Antibody Fv variants against an SRPBCC family protein

The target is an SRPBCC family protein from Paracoccaceae.

Target sequence: MRIETTRDFQRPRARVLAAFRDPGRFSEVMQKFGIASRLAHTQPVPRWDCAVTWRNEPRQFTARLEEVTENEAMHLDVASTLASAGIALDFYDLPDGGCRVIARADVTAHTMMAKLALQSLRLVRGKAEGQLNRMIHAFGRPKV

Starting Fv, numbered sequentially along each chain: VH: QVQLQESGPGLVKPSETLSLTCTVSGFSPGLYFYHWVRQAPGKGLEWLGVITVFGVTDYNTPFTSRLTISVDTSKNQFSLKLSSVTAADTAVYYCARYDEFFNPHWGQGTLVTVSS VL: EIVLTQSPDFQSVTPKEKVTITCRASQSVGSFLHWYQQKPDQSPKLLIKHASTLVSGIPSRFSGSGSGTDFTLTINSLEAEDAATYYCQQGLGDPLTFGQGTKLEIK

Predicted starting complex, target first:
């Protein structure tokens, strides 16, 4: 399943990139969305162990963030036993001095039942795009 | 409590269509996977196929040309039709419902005999 | 198709002994291997899901282990009521498949 969203910031691209590079920002955003996270290591790239409780069942996944093109593009890899997601993040300058972030996520199911679930839930694709947009906004906004 | 019960004819003639219904009591909203599994006398378990609450199906390969699984949410039922049956289709047929966490409820099973 | 091969096919066992049943997958199923118990004239009952997670209400003498291709169901201190046929089942591949079964009888 593929989803895409665009978020514009009234901040220079360098400042938005700096926010995405901060491992503490990742933890802050995860906490805002009810996801426990622990930074596992920072080399060769940052990696987090994550957990969320869904309907009283623990769900675990890992996240790995890599800057794949310096100052232009990042890739977030999310992996669990049931599914994985690759999220491409592209950062552009806007004429007014702002920054545009385009996020493209590709979700792959790993089991037969997870594939049927993803196919059955295509009707909620818009909600998934909205959630991704809100997460991108939380990542790129200024620190207080 | 969620309970599943298979119903349908216990005897089917060769070349005809086997038709079974599974009735779910205590149904609640959610993402559910409705399976059919069969067991020939003295043999092991054979998965036939699955349907979701949204009508998405998947069938075991030998049955793709003969098997139809459907769901009727207004009646809390899902059904199986197996066409062109032979004596090899004689089995106990089970319906089962799984949630997204792999928690099942199984019916008690119904024997279907294919005989002239 | 992922073939699951159980061993042994049949075992006659004494109460209170430890029983081990194995399941080998023809290719990796990760942790998506489940164990069922079936008594005569009854539907299958799920014991262990995802290789090692004990299902609520199942006695703690049952345990599962393994990942990838090799899996084990263990009954620690067999009870008379555990006489049944046991099946492994994989949930990774399409189609879903069961092992051929292991029948346990009481001596």
């Amino acid at each position: 399943m593929r989803i895409e969203t665009t978020r514009d910031f009234q901040r220079p691209r360098a400042r938005v990139l700096a926010a995405f590079r901060d491992p503490g920002r990742f933890s802050e955003v995860m906490q805002k969305f009810g996801i426990a996270s622990r930074l596992a290591h920072t080399q060769p790239v940052p990696r987090w162990d994550c957990a969320v409780t869904w309907r009283n069942e623990p769900r675990q996944f890992t996240a790995r963030l890599e800057e794949v093109t310096e100052n232009e593009a990042m890739h977030l890899d999310v992996a669990s036993t049931l599914a994985s997601a690759g999220i491409a993040l592209d950062f552009y300058d806007l004429p007014d001095g702002g920054c545009r972030v385009i996020a493209r996520a590709d979700v792959t199911a790993h089991t037969m039942m997870a594939k049927l679930a993803l196919q059955s839930l295509r009707l909620v694709r818009g909600k998934a795009e909205g959630q991704l947009n809100r997460m991108i906004h939380a990542f790129g906004r200024p620190k207080v | 409590q969620v309970q599943l019960q298979e119903s349908g004819p216990g005897l089917v003639k060769p070349s005809e269509t086997l038709s079974l219904t599974c009735t779910v009591s205590g149904f609640s909203p959610g993402l559910y996977f409705y399976h059919w599994v069969r067991q020939a006398p003295g043999k092991g378990l054979e998965w036939l196929g699955v349907i979701t609450v949204f009508g998405v199906t998947d069938y075991n390969t030998p049955f793709t040309s003969r098997l139809t699984i459907s769901v009727d949410t207004s009646k809390n039922q899902f059904s199986l039709k197996l066409s062109s049956v032979t004596a090899a289709d004689t089995a106990v047929y089970y319906c089962a419902r799984y949630d997204e966490f792999f928690n099942p409820h199984w019916g008690q099973g119904t024997l279907v005999t294919v005989s002239s | 198709e992922i073939v699951l091969t159980q061993s042994p096919d049949f075992q006659s066992v004494t109460p209170k002994e430890k029983v081990t049943i194995t399941c080998r997958a023809s290719q990796s199923v990760g942790s998506f291997l489940h164990w069922y118990q079936q008594k005569p004239d009854q539907s299958p009952k799920l014991l262990i899901k995802h290789a090692s997670t004990l299902v609520s209400g199942i006695p703690s003498r049952f345990s599962g282990s393994g990942s990838g291709t090799d899996f084990t169901l263990t009954i620690n201190s067999l009870e008379a009521e555990d006489a049944a046929t046991y099946y492994c089942q994989q949930g990774l591949g399409d189609p879903l498949t069961f092992g051929q079964g292991t029948k346990l009888e009481i001596k």

All structures and binding outcomes here are computed predictions, and none comes from experiment.

With light p.Gly93Val in place, the binder is predicted to underperform its parent, the starting Fv, which is retained. Light Gly93, in CDR-L3, only grazes target Met112, and the valine design cannot be placed reliably on the target, so the contacts leave the loss unexplained.

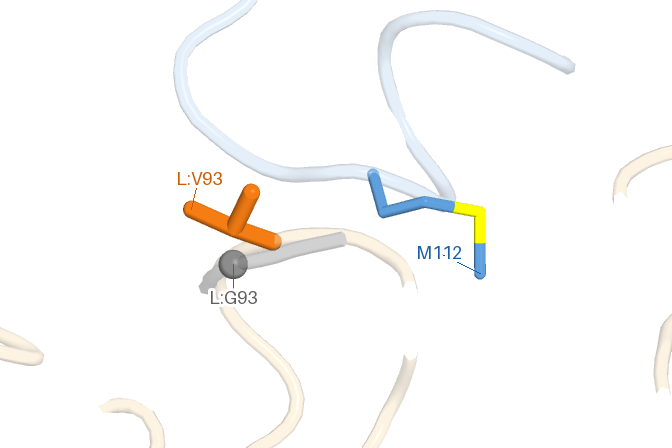
Light p.Gly93Val overlaid on the parent's pose near target Met112, with the old side chain gray, the new one orange and the target blue. Only one of the repeated predictions is pictured each time, with dashes for its possible hydrogen bonds; some don't hold up in repeat predictions, and the text doesn't count them.

Heavy p.Val56Trp amounts to a large downgrade in predicted binding and is dropped. In the parent, this CDR-H2 valine rests against Gln119 and Ser120 on a target helix. Tryptophan yields no dependable binding geometry, possibly because its ring is too bulky for the site.

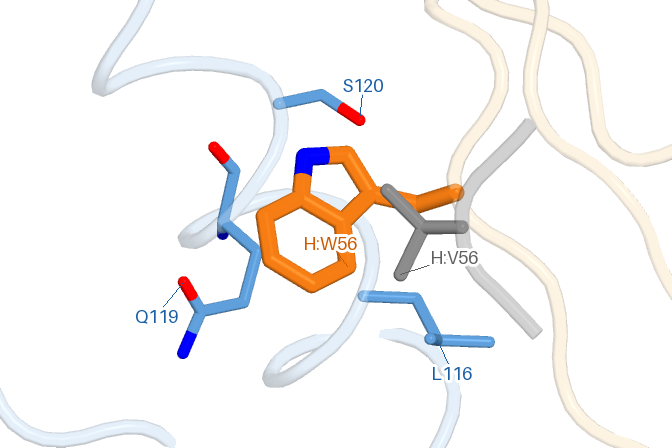
Heavy p.Val56Trp with target Leu116, Gln119 and Ser120.

The design with light p.Leu96Trp is expected to bind more tightly than the parent and replaces it. The CDR-L3 leucine contacts target Met112, whereas tryptophan covers both Met112 and Met113, and heavy Val50 gains contact with target Leu116. The broad ring plausibly suits the flexible, nonpolar methionine side chains.

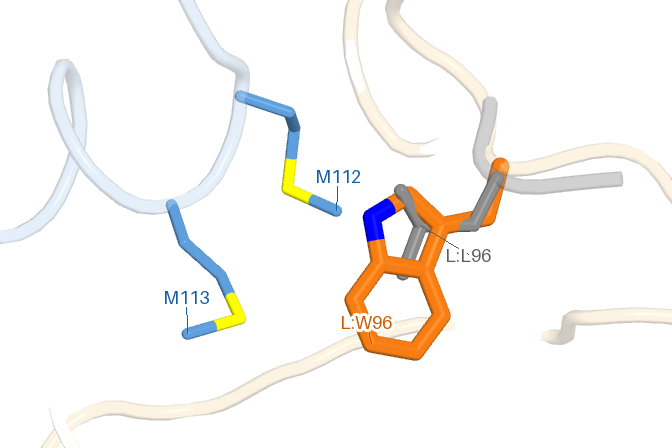
Light p.Leu96Trp with target Met112 and Met113.

For heavy p.Phe101Asn, the computed verdict is stabilizing for binding, and the mutation is carried forward. The CDR-H3 phenylalanine lies against target Trp54, Glu57 and Arg59. Asparagine still touches Glu57 and adds hydrogen bonds to Arg59 and the Trp54 backbone. Heavy Glu100 gains contacts with target Trp54 and Arg59, and light Lys49 forms a salt bridge with target Glu57, although heavy Asp58 loses its packing against target Leu116. A compact amide appears to suit this charged patch better than a nonpolar ring.

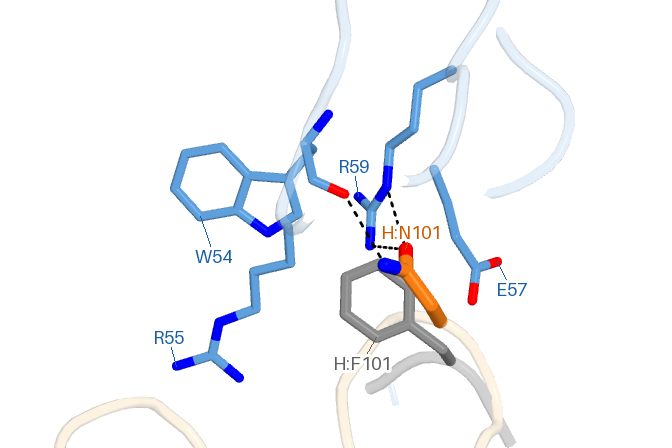
Heavy p.Phe101Asn with target Trp54, Arg55, Glu57 and Arg59.

With heavy p.Val53Thr + light p.Gly91Ser + light p.Asp94Ser in place, the design is predicted to outbind the parent and becomes the new parent. Heavy position 53, in CDR-H2, makes no persistent target contact before or after. In CDR-L3, light position 91 still brushes target Thr111 and Met112, and light position 94 still sits against Met112. Packing is lost between heavy Tyr98 and target Met113, and between light Leu92 and target Thr111. Removing a charge beside a methionine may help, but the contacts do not explain the gain, and no single mutation can be credited.

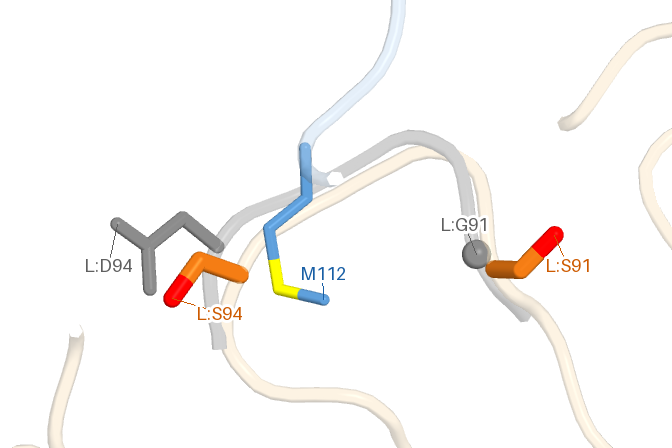
Light p.Gly91Ser + light p.Asp94Ser with target Met112.

Heavy p.Phe54His + heavy p.Asp99Ile + light p.Ser94Leu represents a large downgrade in modelled binding, so the parent stands. Each new side chain finds a new target partner: heavy His54 adds Val124 to Ser120, heavy Ile99 meets Arg55 where aspartate only skimmed Met113, and light Leu94 adds Leu116 to Met112. Despite further gains elsewhere, heavy Trp47 and Val50 part from target Met112 and Leu116, respectively, and heavy Glu100 loses its hydrogen bond to target Trp54. The new contacts may displace more valuable ones, although the mutations' separate effects are unknown.

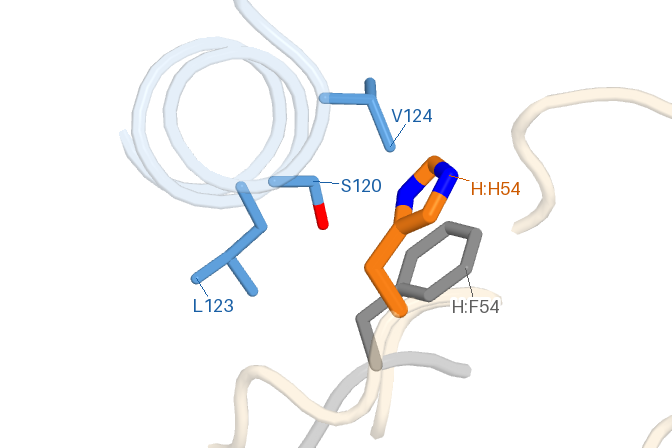
Heavy p.Phe54His with target Ser120, Leu123 and Val124.

The design with heavy p.Val56Thr + heavy p.Asp99Ser + light p.Ser91Tyr is expected to bind far less tightly than the parent and is set aside. Heavy position 56 gives up target Gln119 and Ser120. Also gone are the glancing contacts of heavy position 99 with target Met113 and of light position 91 with target Thr111 and Met112. None of the new residues engages the target consistently, suggesting a disturbed binding mode that cannot be traced to one mutation.

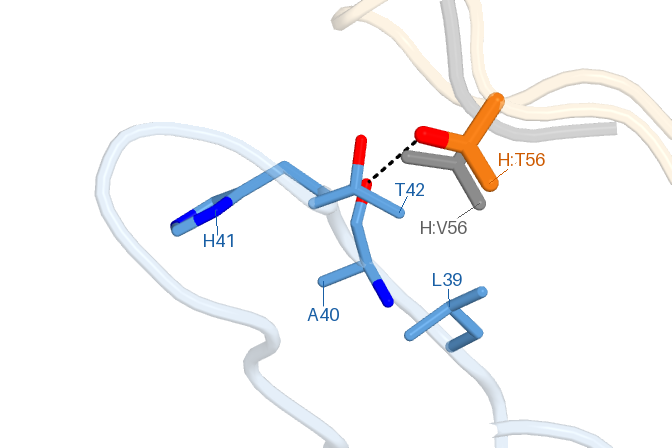
Heavy p.Val56Thr, with the parent overlaid on the new pose, near target Leu39, Ala40, His41 and Thr42.

For light p.Phe32His, the predicted effect on binding is neutral, and the parent is kept. The CDR-L1 phenylalanine lies against target loop residues Thr81, Leu82 and Thr111. Histidine retains both threonines and loses Leu82, but forms a hydrogen bond to the Thr81 backbone. The polar bond may offset the lost nonpolar contact.

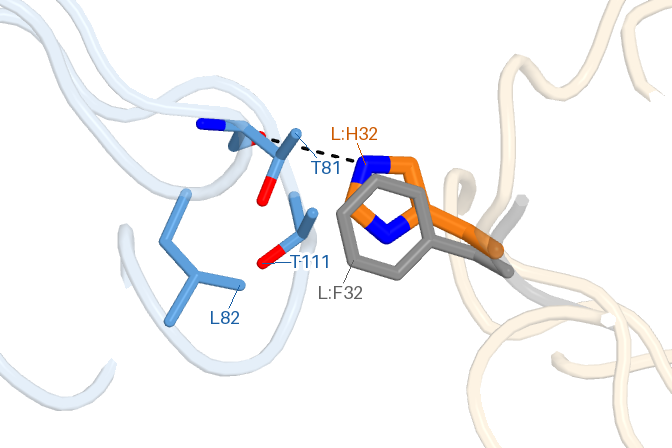
Light p.Phe32His with target Thr81, Leu82 and Thr111.

With light p.Leu92Lys in place, the binder is predicted to match the parent, which remains unchanged. Either residue bonds through its backbone to the backbone of target Met112, and lysine adds a hydrogen bond to the backbone of target His110. This CDR-L3 position probably contributes chiefly through its main chain.

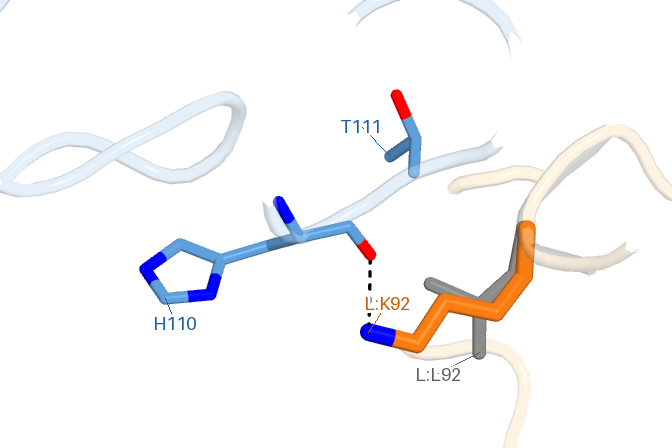
Light p.Leu92Lys with target His110 and Thr111.

Heavy p.Val56Ser + heavy p.Asn101Met + light p.Trp96Tyr is a large downgrade in computed binding and is not retained. Heavy Ser56 exchanges packing against target Gln119 and Ser120 for a hydrogen bond to Ser120. Heavy Met101 touches target Trp54, Glu57 and Arg59 but lacks the asparagine's hydrogen bonds. Light Tyr96 stays against target Met112 and bonds to the Met113 backbone instead of packing against that residue. Heavy Phe33 and Val50 also lose target Leu116, and heavy Trp47 loses target Met112. Both the polar and the nonpolar patch seem to suffer, with no single cause isolated.

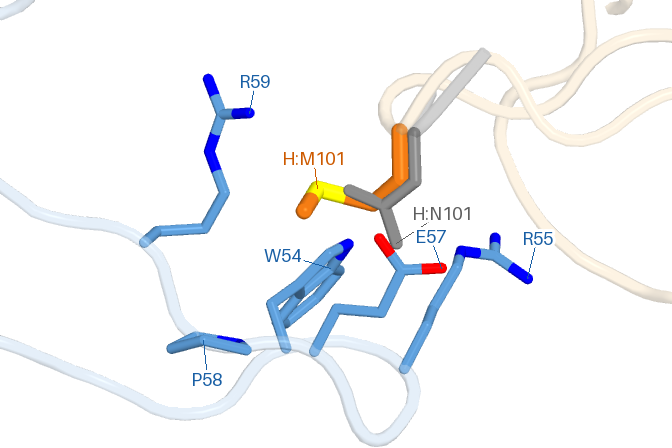
Heavy p.Asn101Met with target Trp54, Arg55, Glu57, Pro58 and Arg59.

The design with heavy p.Asp58Arg is expected to bind much more weakly than the parent and is discarded. The CDR-H2 aspartate makes only marginal contact with target Met112 and Leu116, and the arginine design has no well-defined placement. A longer, positive side chain might crowd the helix or repel nearby target Lys115, but the contacts establish neither.

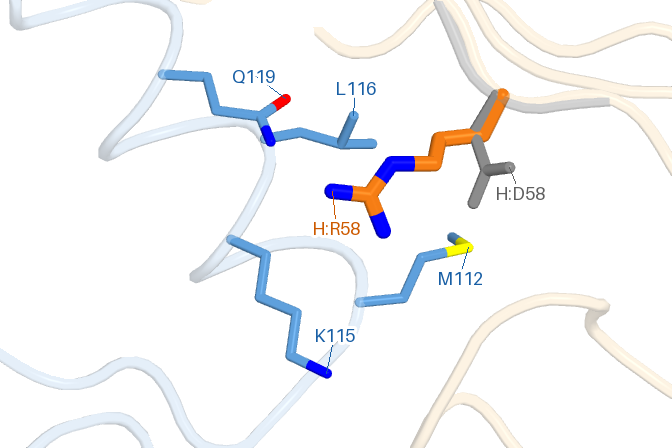
Heavy p.Asp58Arg overlaid on the parent's pose near target Met112, Lys115, Leu116 and Gln119.

For the reversion light p.Trp96Leu, the computed verdict is neutral for binding, and the parent keeps tryptophan. Leucine holds target Met112 but not Met113, and heavy Val50 loses target Leu116, while light Leu92 regains target Thr111. The earlier advantage of tryptophan thus seems to depend on the surrounding sequence, and the restored Thr111 contact may compensate here.

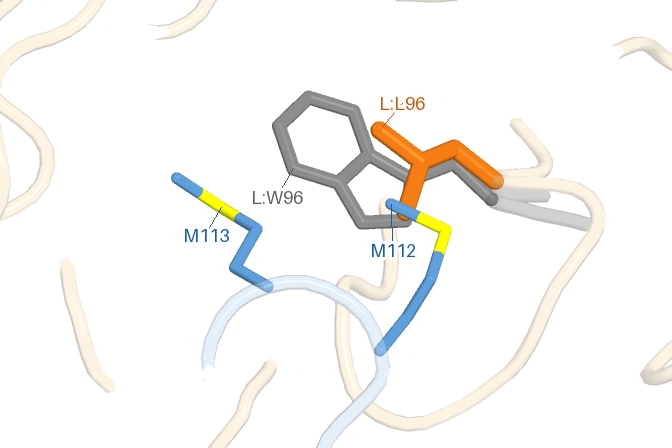
Light p.Trp96Leu with target Met112 and Met113.

With light p.Phe32Tyr + light p.Gly93Val + light p.Trp96Met in place, predicted binding is level with the parent, which is retained. Light Tyr32 preserves the phenylalanine's contacts and adds hydrogen bonds to the side chain and backbone of target Thr81. Light Met96 still reaches target Met112 and Met113, and light Val93, like glycine, only grazes Met112. Light Leu92 again recovers target Thr111 as heavy Val50 loses target Leu116. The valine, unfavorable alone in the starting Fv, may be either tolerated in this background or offset by the other mutations.

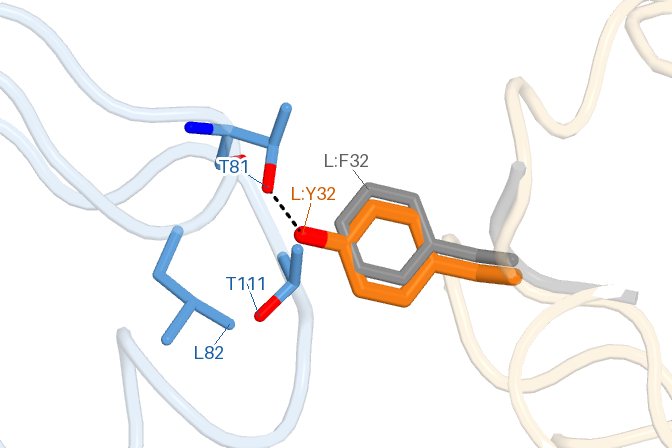
Light p.Phe32Tyr with target Thr81, Leu82 and Thr111.

Heavy p.Asn101Tyr amounts to a large downgrade in predicted binding, and asparagine stays. Tyrosine lies against target Trp54, Glu57 and Arg59 and keeps the hydrogen bond to the Trp54 backbone, but forfeits those to Arg59 and the Arg55 backbone. The salt bridge between light Lys49 and target Glu57 also disappears, although the heavy Pro29 backbone gains a bond to target Arg55. As with phenylalanine and methionine, a larger side chain seems a poor substitute for the polar network around asparagine.

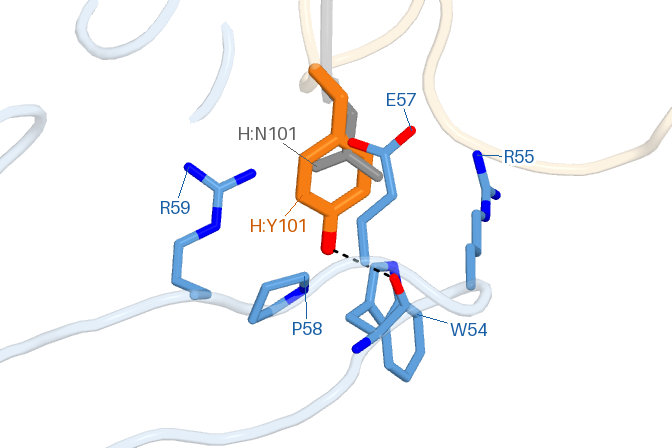
Heavy p.Asn101Tyr with target Trp54, Arg55, Glu57, Pro58 and Arg59.

The design with heavy p.Val56Ile is expected to bind about as tightly as the parent and does not replace it. Isoleucine rests against target Gln119 and Ser120 just as valine does, consistent with a preference for a modest, branched, nonpolar side chain.

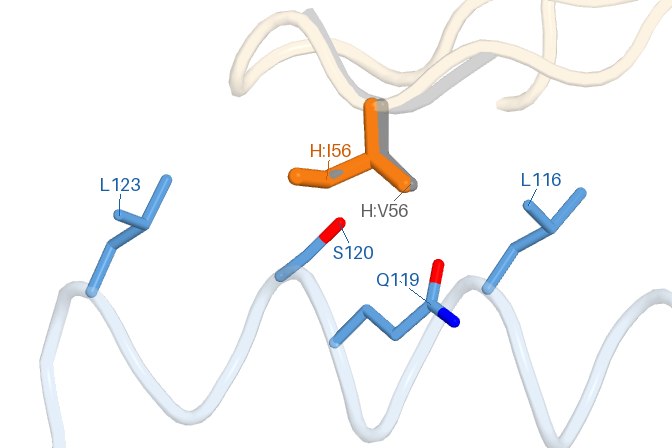
Heavy p.Val56Ile with target Leu116, Gln119, Ser120 and Leu123.

The best design overall carries heavy p.Val53Thr + heavy p.Phe101Asn + light p.Gly91Ser + light p.Asp94Ser + light p.Leu96Trp. It is predicted to bind far better than the starting Fv, with a confidently modelled interface.

Final Fv: VH: QVQLQESGPGLVKPSETLSLTCTVSGFSPGLYFYHWVRQAPGKGLEWLGVITTFGVTDYNTPFTSRLTISVDTSKNQFSLKLSSVTAADTAVYYCARYDENFNPHWGQGTLVTVSS VL: EIVLTQSPDFQSVTPKEKVTITCRASQSVGSFLHWYQQKPDQSPKLLIKHASTLVSGIPSRFSGSGSGTDFTLTINSLEAEDAATYYCQQSLGSPWTFGQGTKLEIK

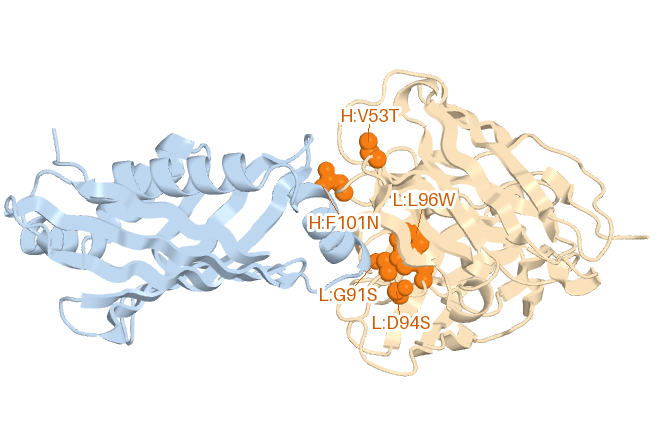
The final complex, with the target pale blue, the binder pale orange and side chains that differ from the start as orange spheres.

The predictions favor a binder that covers the target's helical Met112, Met113 and Leu116 with mostly nonpolar side chains, including heavy Phe33, Trp47, Val50 and Phe102 and light Trp96. Leucine also serves at light position 96 in the final background, as does methionine within one combination. Further along the helix, heavy Thr52 hydrogen bonds to target Ser120, and heavy position 56 does best with valine or isoleucine. The target patch from Trp54 to Arg59 favors polar partners: a small amide at heavy position 101, supported by heavy Glu100, heavy Asn103 and light Lys49.

Light position 32 accepts phenylalanine, histidine or, in combination, tyrosine against the target loops, while light position 92 keeps its backbone bond with leucine or lysine. Heavy Thr53 and light Ser91 and Ser94 are supported only as a group. The predictions disfavor tryptophan at heavy position 56, arginine at heavy position 58, and phenylalanine or tyrosine at heavy position 101. Small polar residues at heavy position 56 fare poorly but appear only alongside other mutations, and glycine remains the safer choice at light position 93. Added contacts do not by themselves improve predicted binding, particularly when existing packing or hydrogen bonds are lost in exchange.